The target is bacterial small ribosomal subunit protein uS8: MSMSDPIADMLTRIRNASSAKHEKVLMPGSKVKENLAKILEKEGFIAGYRMSDAADRPGSVLEVTLKYSPTRQAAINGIQRVSKPGLRVYRRADAIPRVLGGLGVAVLSTSKGLMTDREARKAHMGGEVICYVW

The starting binder is a nanobody, numbered sequentially along its chain: EVQLLESGGGEVQPGGSLRLSCAASGFTFSSVFMSWYRQAPGKQREWVSHIDINGKIYYAESVKGRFTISRDNAKNTLYLQMSSLRAEDTAVYYCARYLISRPEQADVWGQGTLVTVKP

Predicted structure:
């Protein structure tokens, strides 16, 4: 399942590492994953990310630094893959979902790239709903 | 079968306090996300507060420091303690349930309870 959906694999790795209170999580890198990590950082769900080349093989590695409160509670309470290679989910600009009434974020893939539901709504753009984070 | 029933609304002076209750039935209360929303006359319904299954709490900026959400899983009841009430808090207040698997919309709503803050 996860190898046929690299985004779902990324989200699963993040979810598992966050639940286990790990400081960092590694995964095979890609431009889409890097762009998603950028949004997660901007929205305050992760502490940071870094792309690097694999030391002894082709390809790249994405390192995500997880974020916790001073009381060690994860900044990510939940993360869910929405659109999947076998069942794509698209929404028009006027039907972009709100996650937990606006507490969470939906990430959309639009003609202008990945953006949050708030950004897509402001730009009057619909797109493919990639994931929910809260 | 699944029901949410709000109570505790009424008239109050500015600076006053009210405690809203939301009695839940027909589902496992401790396993869902619970929220308060409100809708002022002529306005869209807006989110007020949220409490998750682990007790983590969130507030809209407009009510932070004045409202307190809590849940009593033994009594299947959600509460909203409102203090320092202002005229702009006048609204019908609704409790709502979110399933963990469907965070994009609340799937059960109560009937609402009216809170009026008179000048």

All structures and outcomes here are computed predictions, not laboratory measurements.

## Variant 1: S101G

With S101G in CDR3, predicted binding is much stronger than for the starting design, and this variant becomes the running best. Serine and glycine both hydrogen-bond to target Gln80 through their backbone. The new contacts lie elsewhere: binder Trp47 meets target Leu103, binder His50 hydrogen-bonds to the backbone of target Leu100, and binder Tyr58 rests against target Asn77. Glycine's flexibility may let this design settle more closely.

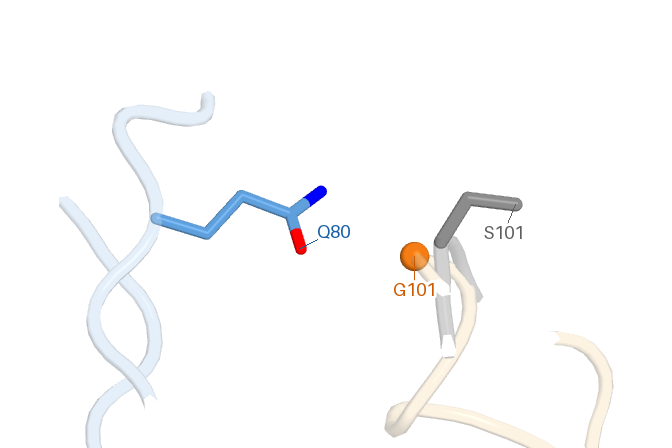
S101G beside target Gln80, with the old side chain gray, the new one orange and target residues blue. The close-ups each come from a single predicted structure, whose polar contacts are dashed; only those that persist from model to model count as bonds in the text.

## Variant 2: D52F

D52F in CDR2 is predicted to be highly advantageous and is carried forward. Aspartate has no steady contact, whereas phenylalanine lies against target Asn77, Leu100, Leu103 and Trp134. Covering this largely hydrophobic patch with a ring probably outweighs the loosened contact between binder Phe33 and target Leu100.

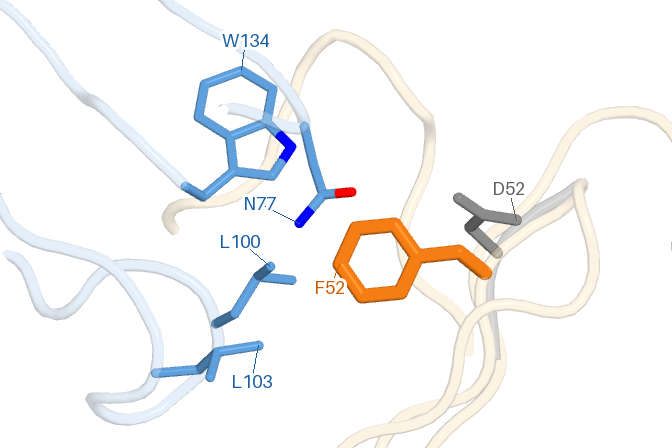
D52F with target Asn77, Leu100, Leu103 and Trp134.

## Variant 3: G101S

G101S restores the serine and leaves predicted binding about the same, so the running best keeps glycine. The backbone hydrogen bond to target Gln80 persists. Glycine's earlier advantage seems to depend on context, perhaps fading once binder Phe52 anchors the interface.

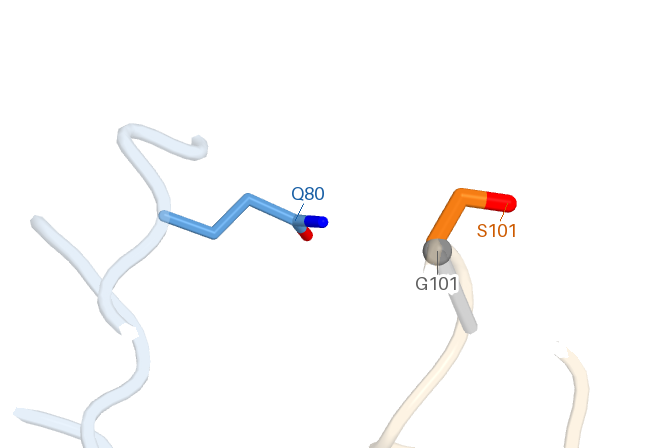
G101S beside target Gln80.

## Variant 4: F33R/Y98I/E104I

F33R/Y98I/E104I is far less likely to bind, by the model, and is dropped. In the running best, Phe33 in CDR1 grazes target Leu100 and Trp134, while Tyr98 and Glu104 in CDR3 touch target Leu100 and Tyr132, respectively. The variant cannot be placed reliably, so its contacts are unknown. A charge beside hydrophobic residues could be costly, but the three effects cannot be separated here.

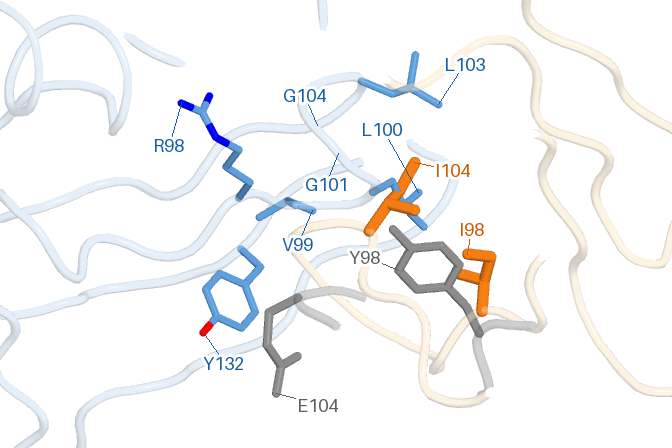
E104I and Y98I laid onto the earlier design's pose, near target residues including Leu100 and Tyr132.

## Variant 5: Y58F/P103L/E104D

The modelled interaction gets weaker with Y58F/P103L/E104D, and the running best stands. In CDR2, Phe58 still touches target Asn77 and Leu103 but lacks the hydroxyl for a hydrogen bond to that asparagine. In CDR3, leucine loses proline's contacts with target Val99 and Tyr132. Binder Asp104 gains a salt bridge to target Arg91, and binder Tyr98 a hydrogen bond to the backbone of target Gly101, but these apparently do not compensate.

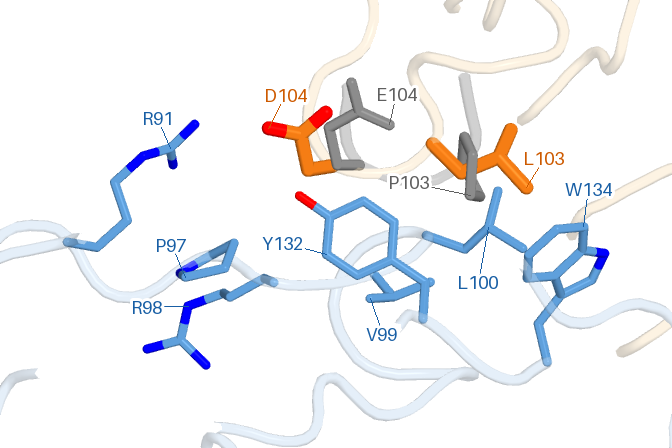
P103L and E104D among target residues including Arg91, Val99, Leu100 and Tyr132.

## Variant 6: P103S

P103S is predicted to be severely damaging and is not kept. The binder's proline nestles against target Val99, Leu100, Tyr132 and Trp134. Serine retains the backbone hydrogen bond with target Leu100, but of that group touches only Leu100 and Trp134. Binder Gly101 also loses its bond to target Gln80, although binder Phe33 regains its contact with target Leu100. Proline's ring likely both fills this site and holds the loop in shape.

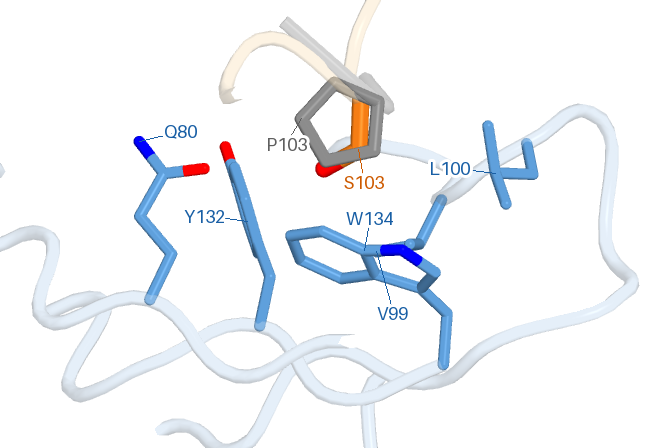
P103S with target Gln80, Val99, Leu100, Tyr132 and Trp134.

## Variant 7: I100V

I100V in CDR3 is predicted to be tolerated, with no gain to carry forward. Isoleucine makes no steady contact and valine only brushes target Trp134, so trimming this side chain probably changes little at the interface.

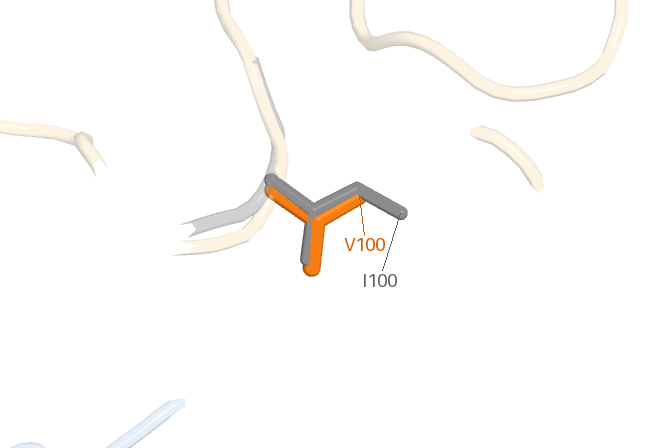
I100V, with no target residue close enough to be drawn.

## Variant 8: Y58F/G101S/E104F

Predicted binding is much weaker for Y58F/G101S/E104F, which is set aside. No dependable complex emerges. The edits remove the hydroxyl that bonds to target Asn77 and put a bulky ring in place of the glutamate beside target Tyr132. Since G101S alone is neutral, suspicion falls on the other edits or on the combination.

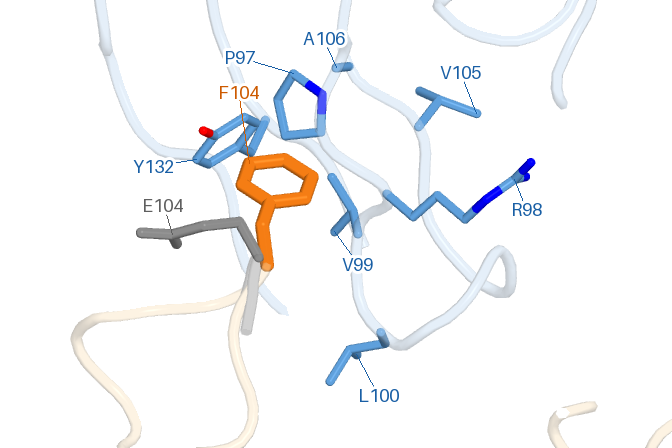
E104F laid onto the earlier design's pose, near target residues including Pro97, Val99 and Tyr132.

## Variant 9: F52S

F52S makes the modelled interaction far weaker, so phenylalanine stays. The binder no longer has a well-defined position on the target. Small, polar serine presumably cannot replace the ring against target Asn77, Leu100, Leu103 and Trp134, in keeping with the gain from D52F.

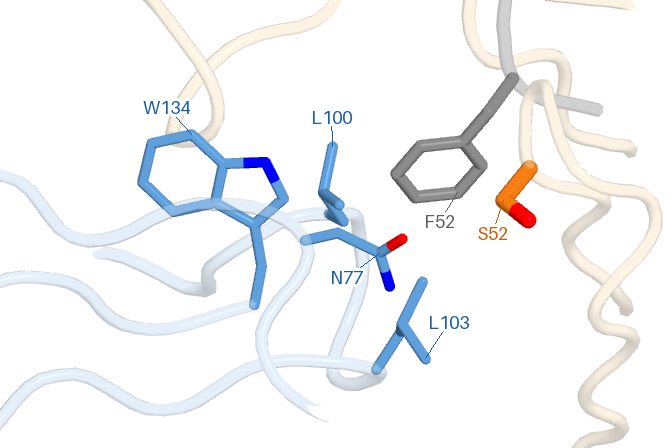
F52S with target Asn77, Leu100, Leu103 and Trp134.

## Variant 10: F29I/F33I/I100A

By the model, F29I/F33I/I100A is more likely to bind, and it becomes the running best. Binder positions 29 in CDR1 and 100 in CDR3 have no steady target contact before or after. Binder Ile33 grazes target Leu100, where phenylalanine grazes both that residue and target Trp134. These contacts do not explain the gain, and no single edit can take the credit.

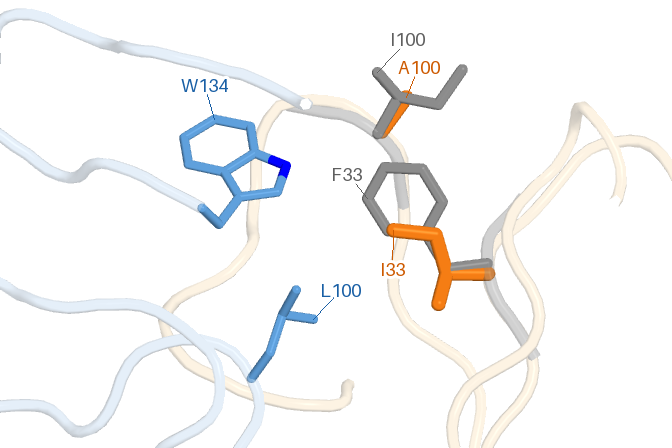
F33I and I100A with target Leu100 and Trp134.

## Variant 11: I33R

I33R is predicted to be very damaging and is discarded. Isoleucine only skims target Leu100, yet with arginine the model finds no convincing arrangement. A long, charged side chain probably suits the edge of this hydrophobic patch poorly, which may also contribute to the result of variant 4. Even a position with little contact can restrict the choice of residue.

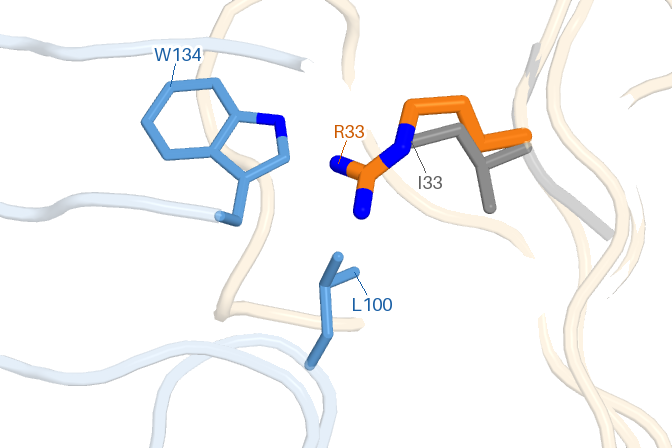
I33R laid onto the earlier design's pose, beside target Leu100 and Trp134.

## Variant 12: G101N

Predicted binding is essentially unchanged by G101N, and glycine remains in the running best. Asparagine makes the same hydrogen bond to target Gln80 as glycine and serine do. The bond uses the binder's backbone, which may explain this tolerance.

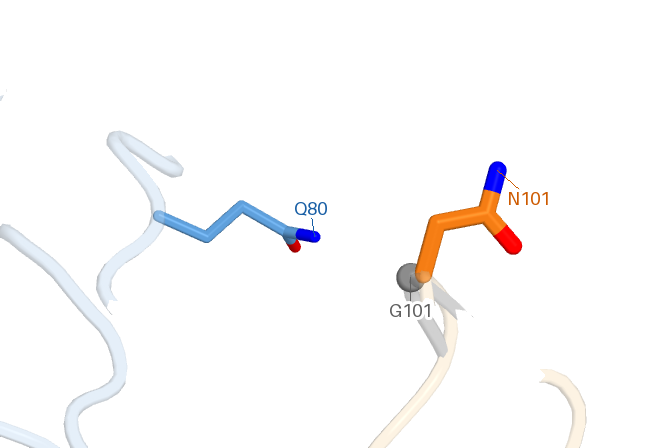
G101N beside target Gln80.

## Variant 13: P103L

On its own, P103L weakens predicted binding and is not adopted. Leucine keeps the backbone bond with target Leu100 and touches target Trp134, but again loses target Val99 and Tyr132. New contacts from binder Glu104 to target Arg91 (a salt bridge) and Pro97, and closer contact between binder Ile33 and target Leu100, do not make up for it. Leucine seems less costly than serine, perhaps because it is hydrophobic, though the two are tested in different backgrounds.

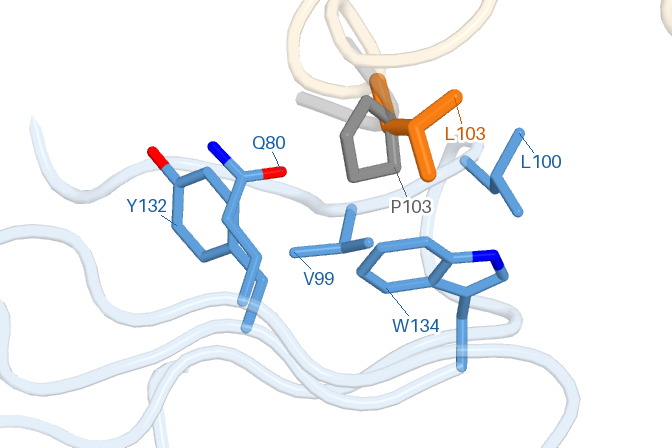
P103L with target Gln80, Val99, Leu100, Tyr132 and Trp134.

## Variant 14: F52N/Y58L/P103R

The model rates F52N/Y58L/P103R much less likely to bind, leaving the running best in place. There is no trustworthy structure from which to read new contacts. The edits strip aromatic rings from beside target Asn77 and Leu103 and put a charge in proline's hydrophobic site. Any of them could contribute.

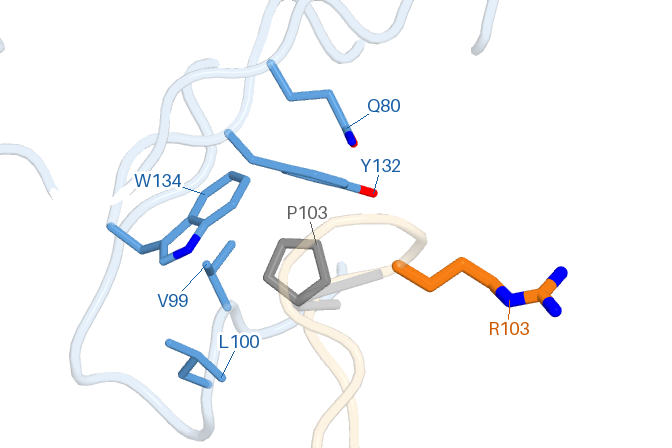
P103R laid onto the earlier design's pose, with target Gln80, Val99, Leu100, Tyr132 and Trp134.

## Variant 15: H50I

With H50I in CDR2, the modelled interaction gets weaker, so histidine is retained. Both residues lie against target Leu100 and Leu103, but only histidine hydrogen-bonds to the backbone of target Leu100. Losing that bond is the likely cost: even a hydrophobic loop has polar backbone groups that benefit from a partner.

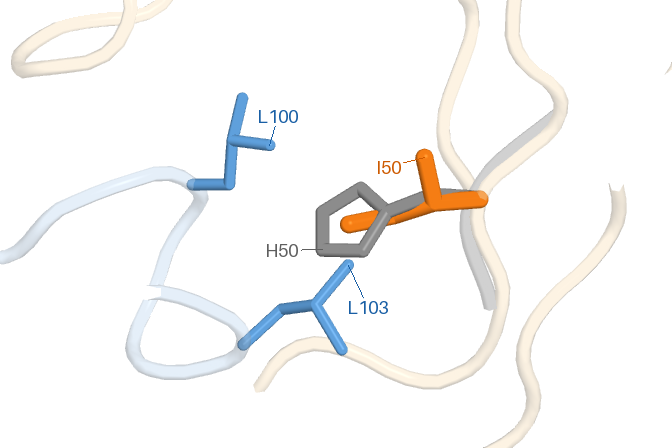
H50I with target Leu100 and Leu103.

## Variant 16: I33Y

I33Y is predicted to be neutral, and the running best keeps isoleucine. Tyrosine trades a glancing contact with target Leu100 for a hydrogen bond and close contact with target Trp134. The added contacts bring no clear gain, but they suggest that arginine's problem here is charge more than size.

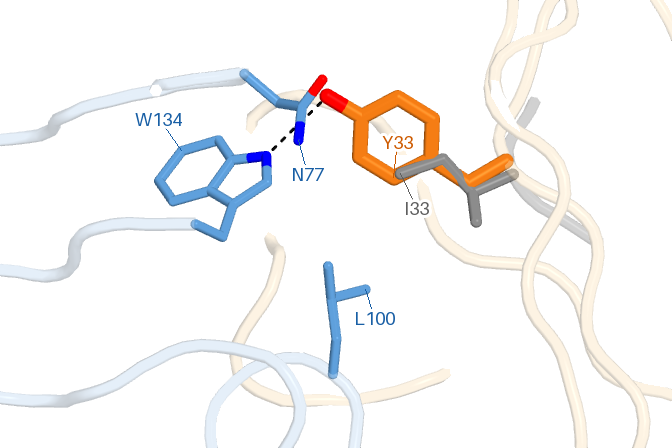
I33Y with target Asn77, Leu100 and Trp134.

## The overall best

Variant 10 is the best design, carrying F29I/F33I/D52F/I100A/S101G, and its predicted binding is far stronger than that of the starting design.

Its sequence is: EVQLLESGGGEVQPGGSLRLSCAASGFTISSVIMSWYRQAPGKQREWVSHIFINGKIYYAESVKGRFTISRDNAKNTLYLQMSSLRAEDTAVYYCARYLAGRPEQADVWGQGTLVTVKP

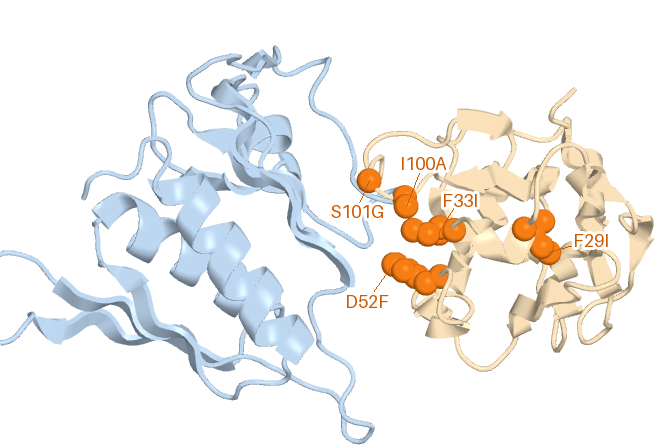
The final complex, with the target pale blue, the binder pale orange and side chains that differ from the start as orange spheres.

## What the target wants

The predictions favor a binder that covers the hydrophobic surface formed by target Val99, Leu100, Leu103, Tyr132 and Trp134. On the binder, the best-supported choices are an aromatic phenylalanine at 52, a rigid proline at 103 and a hydrogen-bonding histidine at 50.

Around this core, binder Lys56 and Tyr58 hydrogen-bond to target Asn77, and framework residues Tyr37 and Trp47 meet the target loop at Gly101. Binder Tyr98 and Glu104 flank target Leu100 and Tyr132. These residues are reasonable to keep, though none is tested alone.

With Phe52 present, binder position 101 accepts glycine, serine or asparagine, and position 33 accepts uncharged residues such as isoleucine or tyrosine. The predictions disfavor arginine at 33, small polar or acidic residues at 52, replacing Pro103, and giving up the hydrogen bond at 50 for hydrophobic contact alone.